Scientist: The starting design is a 63-residue minibinder against an HNH nuclease domain-containing protein from Actinomycetes.

Target sequence: MISGPLRRALELRDKGCAFPGCDRPPRWCHGHHIVSWADGGPTTLDNSVMLCGYHHRLIHRGHWTVRIAVDGMPEFIPPAYVDLERRPRRNTYHHRE

Starting binder: LKSLSEYGYSMAEQRRVIRRLIRETRGNDKATIEAALRFFRSRGAYPPKREVLKVWVSVMEDQ

Modelled complex:
């Protein structure tokens, strides 16, 4: 479980569900380990992303890849059956400025 | 894309600035991060927001 100061930092970074196109606000979201805690993934900002319940389940299915890009923002790489070129996608809803 | 350490700020200095800004903003998270970005930018350092957030998390976890 991601909580406390790290949760608050995720809210400031992601502003809601980080999945591309999702409009769910932070109260509908949990922090998700990119490398799972069981696999040794640290509980850190660079290994965490905010996801709503729906997209949390979608990511757990393993078809999409999630990572933190070099600029510090979450990116989601679709499986080939969604986008043959597997171009990284970002949430633009929460970052419309 | 340089870290604050690459601009010459030790971790102790970074944490000291962040602690001061937490007090000045009365603990408002968003205001603290924005103030920290303004503080470093006014001194010629342009850290990405993620670097400021990492320092802030470390300060908050030690309290």
């Amino acid at each position: 479980m991601i909580s406390g100061p790290l949760r608050r930092a995720l809210e400031l970074r992601d502003k809601g569900c980080a999945f591309p196109g999702c409009d769910r606000p932070p109260r509908w979201c949990h922090g998700h380990h990119i490398v799972s805690w069981a696999d040794g993934g640290p509980t850190t900002l660079d290994n965490s992303v905010m996801l709503c319940g729906y997209h949390h389940r979608l990511i757990h299915r393993g078809h999409w890849t999630v990572r933190i890009a070099v600029d510090g923002m979450p990116e989601f790489i679709p499986p080939a059956y969604v986008d043959l070129e597997r171009r990284p996608r970002r949430n633009t809803y929460h970052h419309r400025e | 894309l340089k870290s604050l350490s690459e601009y010459g700020y030790s971790m102790a200095e970074q944490r000291r600035v962040i602690r001061r800004l937490i007090r000045e903003t009365r603990g408002n998270d968003k205001a603290t991060i924005e103030a920290a970005l303004r503080f470093f930018r006014s001194r010629g350092a342009y850290p990405p927001k993620r670097e400021v957030l990492k320092v802030w998390v470390s300060v908050m976890e030690d309290q």

How does it sit on the target?

Colleague: None of these binders has been made or tested; structures and binding effects alike are predictions. The binder leans mainly on its third helix. Its Leu53 rests against target Ala9, Leu12 and Leu45, its Trp56 against target Pro5, Arg8 and Ala9, and its Val57, Met60 and Glu61 gather around that proline. Binder Lys49 hydrogen-bonds to the target backbone at Leu12, as binder Arg50 does at Val70 and Asp71. Salt bridges join binder Lys54 to target Asp46, and binder Asp29 to target Arg8.

Scientist: Each step mutates the best binder so far, the reference. Take F39Y, where Phe39 in helix 2 has no steady target contact. Is it true that this would leave binding unaffected?

Colleague: Yes, predicted binding is essentially unaffected. Tyr39 makes no lasting contact either, so its added hydroxyl probably has little bearing on the interface. The starting design remains the reference.

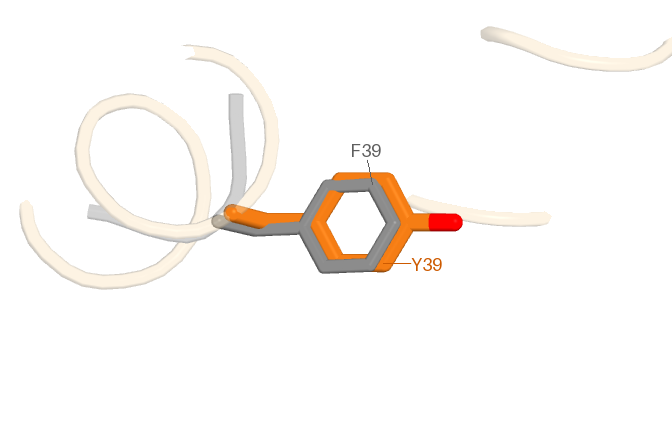
F39Y, with the old side chain gray and the new one orange; target residues, blue in close-ups, are too distant to appear here. Only one of the repeated predictions is pictured each time, with dashes for its possible hydrogen bonds; the text counts only contacts that most of the models share.

Scientist: L53E replaces the helix 3 leucine lying against target Ala9, Leu12 and Leu45. What is your verdict: a help, a hindrance, or neither?

Colleague: A large predicted hindrance. The variant has no reliable placement on the target. Burying a carboxylate among those nonpolar side chains would mean stripping away its water, which is probably too costly.

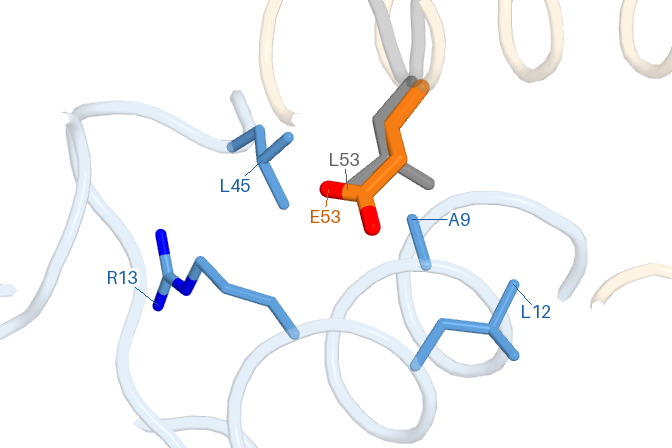
L53E overlaid on the earlier design's pose, with target Ala9, Leu12, Arg13 and Leu45.

Scientist: Next door, binder Lys54 forms the salt bridge with target Asp46. Is binding preserved in the K54I variant?

Colleague: No, it's predicted to be greatly reduced, and no dependable bound arrangement emerges. Isoleucine is short, branched and uncharged, so it likely leaves the target's aspartate without a partner.

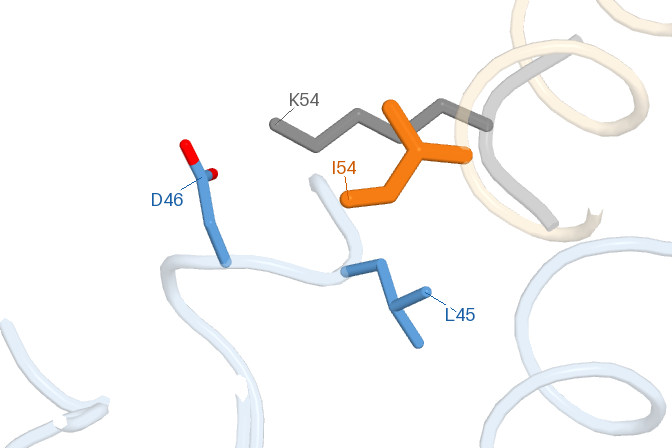
K54I beside target Leu45 and Asp46.

Scientist: Say we put M60F into helix 3, where the methionine touches target Pro5. Gain, loss, or no real change?

Colleague: A predicted loss, and the binder's position becomes uncertain. A flexible methionine may mould itself around the proline more easily than a rigid ring can.

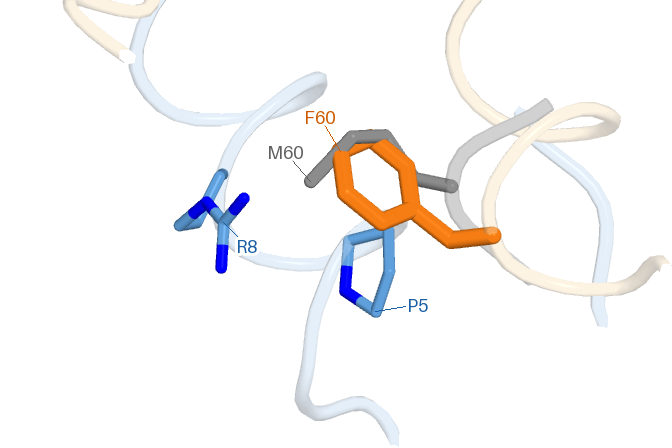
M60F near target Pro5 and Arg8.

Scientist: Binder Pro48, in the loop just before helix 3, has no steady contact with the target. Would P48T leave binding unaffected?

Colleague: No, predicted binding rises sharply, and this becomes the reference. Thr48 has no steady contact either, but others shift. Binder Arg50 gains a salt bridge to target Asp46 and loses its hydrogen bond to the Asp71 backbone. Binder Asp29 now meets target Leu12, while binder Val57 eases away from target Pro5. Replacing the constrained proline may let the helix settle differently, though the contacts don't establish that.

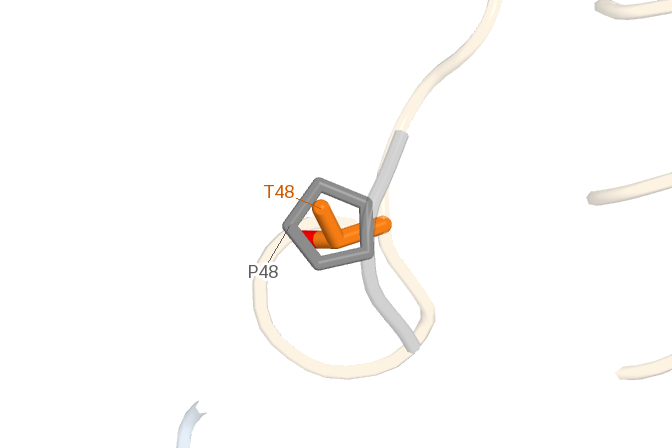
P48T, with no target residue near enough to be drawn.

Scientist: With Thr48 carried forward, consider E61H. Binder Glu61 lies against target Pro5, near the end of helix 3. Help, hindrance, or neither?

Colleague: A severe hindrance, by the prediction. His61 still touches Pro5, so the contacts don't explain the drop. Losing a negative charge near the target's arginine-bearing helix is one possibility.

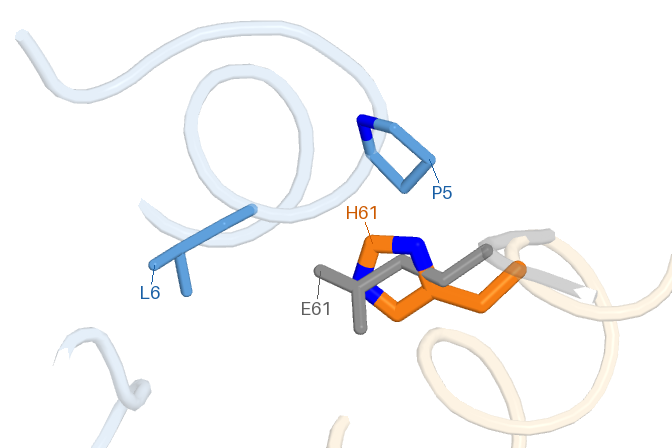
E61H alongside target Pro5 and Leu6.

Scientist: Binder Val57, also in helix 3, now only grazes target Pro5 and Ala9. Does binding survive V57A?

Colleague: No, it's expected to be much weaker, with no well-defined complex. Such light contact hardly accounts for that. Perhaps valine's bulk supports the neighbouring binder side chains or shields them from water.

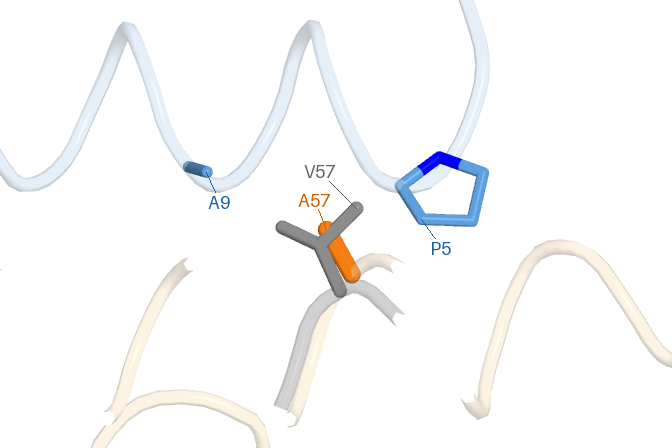
V57A facing target Pro5 and Ala9.

Scientist: Suppose we make K54R, changing the lysine that pairs with target Asp46. Gain, loss, or no real change?

Colleague: A loss in computed binding, although Arg54 keeps the salt bridge. Taken with the isoleucine result, this suggests that charge matters but isn't sufficient: lysine's compact tip may fit better than arginine's broad, flat one.

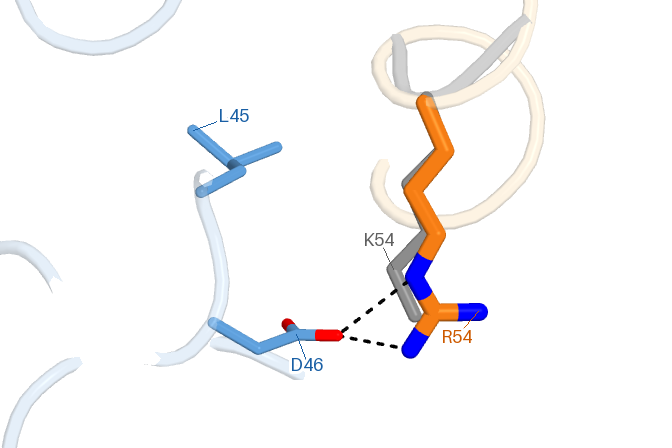
K54R with target Leu45 and Asp46.

Scientist: Back to binder Leu53, against target Ala9, Leu12 and Leu45. Is it true that L53F would make no difference?

Colleague: No, modelled binding drops steeply, and the binder finds no convincing position. Phenylalanine is hydrophobic too, so the likely trouble is size and shape: this patch seems to lack room for a ring.

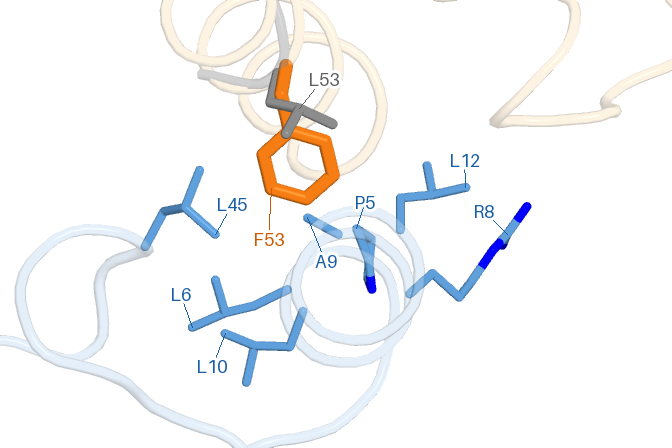
L53F superimposed on the earlier design's pose, among target residues including Ala9, Leu12 and Leu45.

Scientist: In helix 2, binder Asp29 pairs with target Arg8 and touches Leu12. How do you judge D29L?

Colleague: A hindrance to predicted binding. Leu29 lies against both residues but cannot form the salt bridge. The backbone of binder Gly27 picks up a hydrogen bond to Arg8, and binder Lys30 reaches Leu12. Meanwhile, binder Lys49 loses its hydrogen bond to Leu12, binder Leu53 its packing there, and binder Trp56 its contact with target Ala9. The gains apparently don't repay the losses.

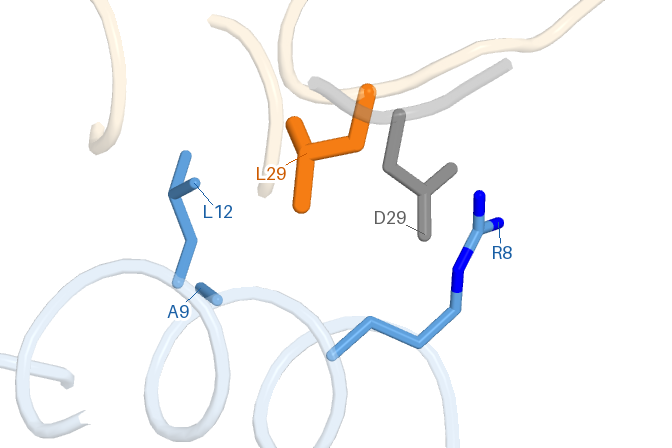
D29L next to target Arg8, Ala9 and Leu12.

Scientist: D29E changes the same aspartate, with its links to target Arg8 and Leu12. Is binding preserved?

Colleague: No, it's computed to fall a long way, leaving no trustworthy picture of the contacts. The charge is unchanged, so the extra methylene may put the carboxylate in the wrong place or disturb the binder's local structure.

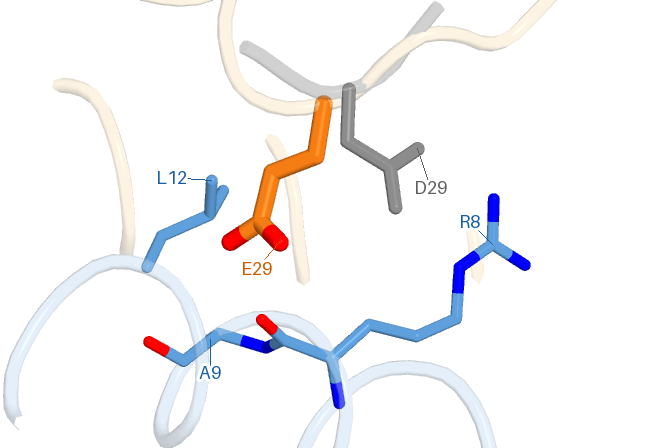
D29E laid over the earlier design's pose, with target Arg8, Ala9 and Leu12.

Scientist: Say we engineer in L53Y, where the leucine meets target Ala9, Leu12 and Leu45. Gain, loss, or little change?

Colleague: A heavy predicted loss, with no settled binding arrangement. Tyrosine probably shares phenylalanine's difficulty fitting, and it brings a polar hydroxyl to a largely nonpolar patch. The reference still carries only P48T.

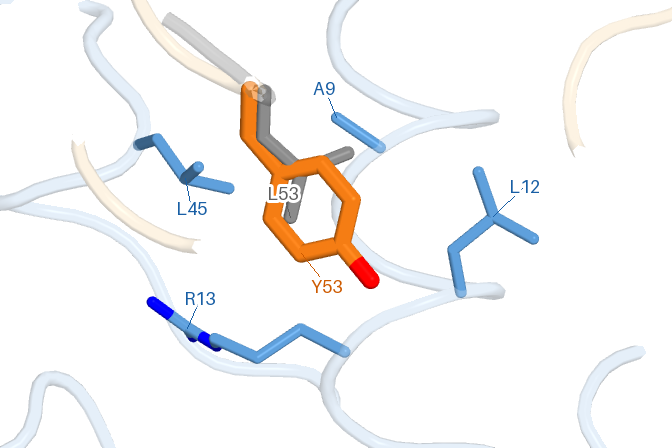
L53Y with target Ala9, Leu12, Arg13 and Leu45.

Scientist: Early in helix 3, binder Arg50 pairs with target Asp46, hydrogen-bonds to the Val70 backbone and rests on Gly72. Would R50N leave binding as it is?

Colleague: No, predicted binding rises greatly, making this the new reference. Asn50 hydrogen-bonds to target Arg13 and Asp46 and nestles against Leu45 and Gly72. A small neutral amide can both donate and accept hydrogen bonds, which plausibly suits a site holding both charges better than arginine does. Binder Leu1 also comes to touch target Val70 and Asp71, and binder Lys30 takes over from Asp29 against target Leu12.

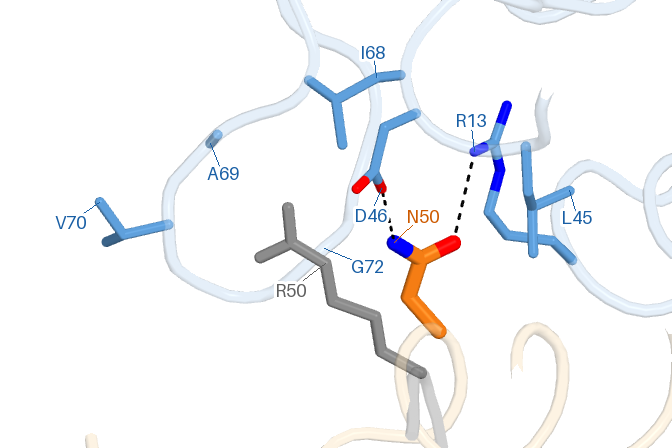
R50N amid target residues including Arg13, Leu45, Asp46, Val70 and Gly72.

Scientist: In the P48T/R50N reference, binder Asp29 still has its salt bridge to target Arg8. Does D29N help, hinder, or do neither?

Colleague: It's predicted to hinder. Asn29 only brushes target Arg8 and Leu12, and binder Lys49 loses the packing it has against Leu12 in the reference. Asparagine is nearly the same size as aspartate, which points to the missing charge as the cause.

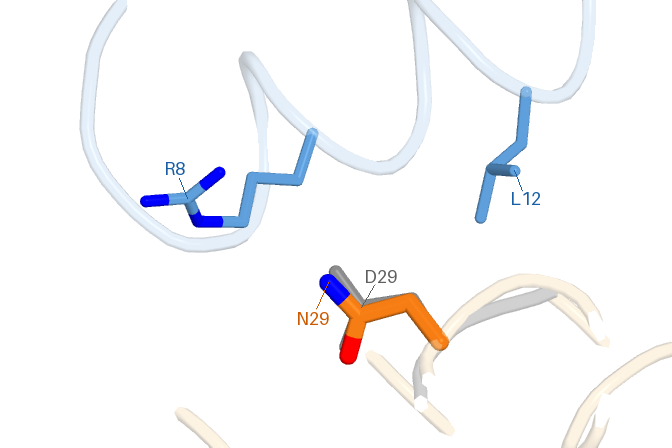
D29N near target Arg8 and Leu12.

Scientist: Binder Leu53 now touches target Arg13 as well as Ala9, Leu12 and Leu45. Is binding preserved with L53E in this setting?

Colleague: No, expected binding is again far weaker, and the complex is poorly defined. Any attraction to Arg13 seems insufficient to offset placing a charge against the nonpolar residues.

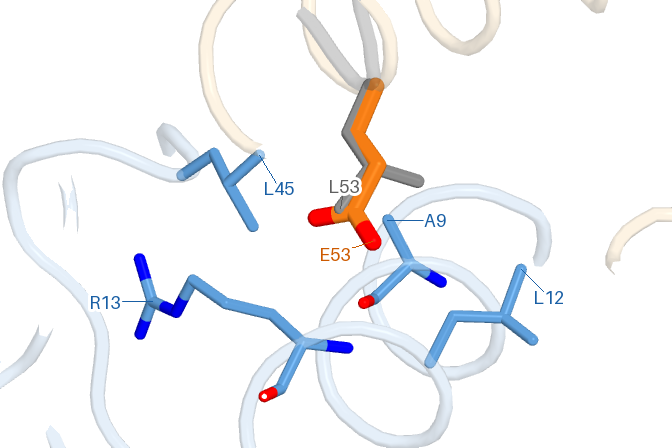
L53E placed on the earlier design's pose, beside target Ala9, Leu12, Arg13 and Leu45.

Scientist: Suppose we introduce W56Y in helix 3, where the tryptophan spans target Pro5, Arg8 and Ala9. Gain, loss, or no real change?

Colleague: A modelled loss. Tyr56 holds no consistent contact with the target, and binder Lys49 stops packing against target Leu12. A single ring is probably too small to cover the stretch of helix that tryptophan's fused rings do.

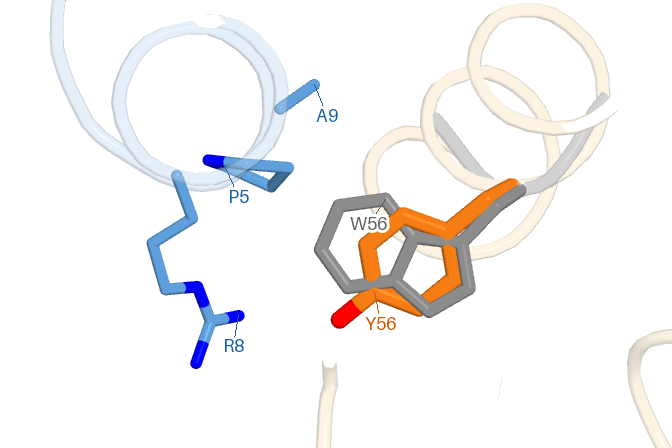
W56Y opposite target Pro5, Arg8 and Ala9.

Scientist: Binder Phe39 still has no steady target contact. Is it true that F39Y would leave this reference's binding unaffected?

Colleague: Yes, the prediction is about the same. Tyr39 also stays out of the interface, which likely explains why either ring serves. The reference keeps phenylalanine.

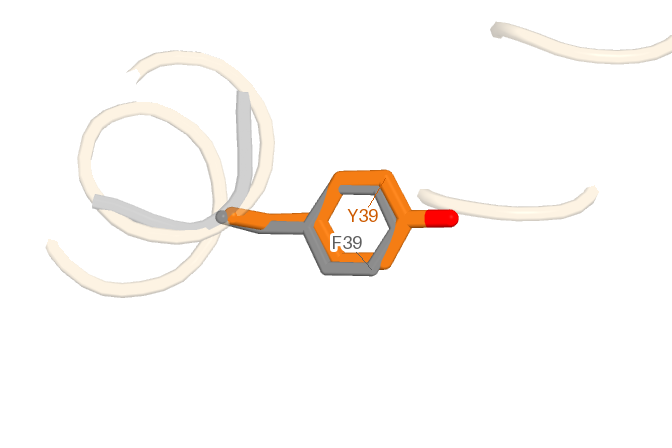
F39Y, with no target residue within drawing distance.

Scientist: In the binder's loop, Thr48 now rests against target Asp71. Your verdict on T48N: help, hindrance, or neither?

Colleague: A predicted hindrance. Asn48 keeps that contact and adds a hydrogen bond to the Asp71 backbone, but binder Lys30 and Lys49 both lose their packing on target Leu12. The new bond may draw the binder into a less favorable position overall, so threonine stays.

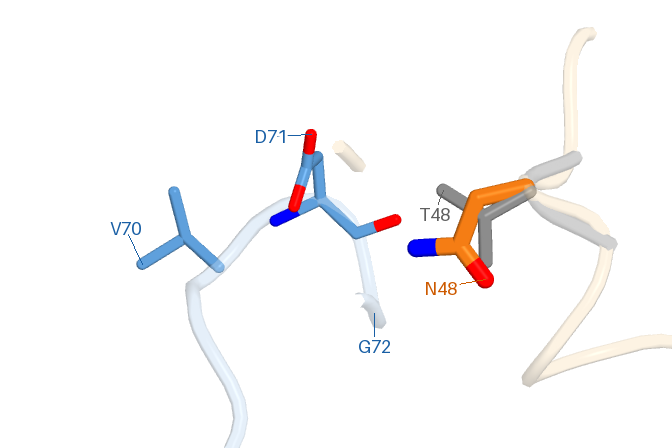
T48N beside target Val70, Asp71 and Gly72.

Scientist: Which design comes out best overall?

Colleague: P48T/R50N, which has a confidently modelled interface and is predicted to bind far better than the start.

Final binder: LKSLSEYGYSMAEQRRVIRRLIRETRGNDKATIEAALRFFRSRGAYPTKNEVLKVWVSVMEDQ

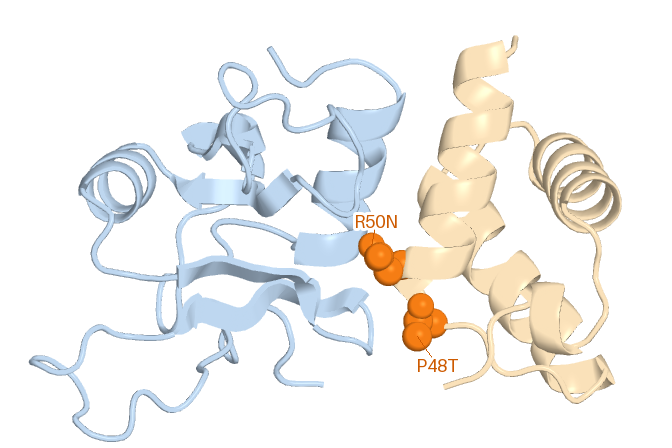
The whole final complex, with the target pale blue, the binder pale orange and the P48T/R50N side chains as orange spheres.

Scientist: So what does this target want from a binder?

Colleague: The predictions favor a closely fitted nonpolar centre: leucine at binder position 53 against target Ala9, Leu12, Arg13 and Leu45, and tryptophan at 56 across target Pro5, Arg8 and Ala9. Around it, they favor aspartate at 29 for target Arg8, lysine at 54 for target Asp46, and asparagine at 50 to link target Arg13 and Asp46, while binder Lys49 holds the target's Leu12 backbone. Threonine is preferred to proline or asparagine at 48. Binder Val57, Met60 and Glu61 are worth keeping near target Pro5, whereas 39 accepts phenylalanine or tyrosine.

They argue against an acid or an aromatic ring at 53, a smaller ring at 56, and removing the charge at 29 or 54. Even swaps that keep those charges lower predicted binding, so length and shape appear to matter along with charge.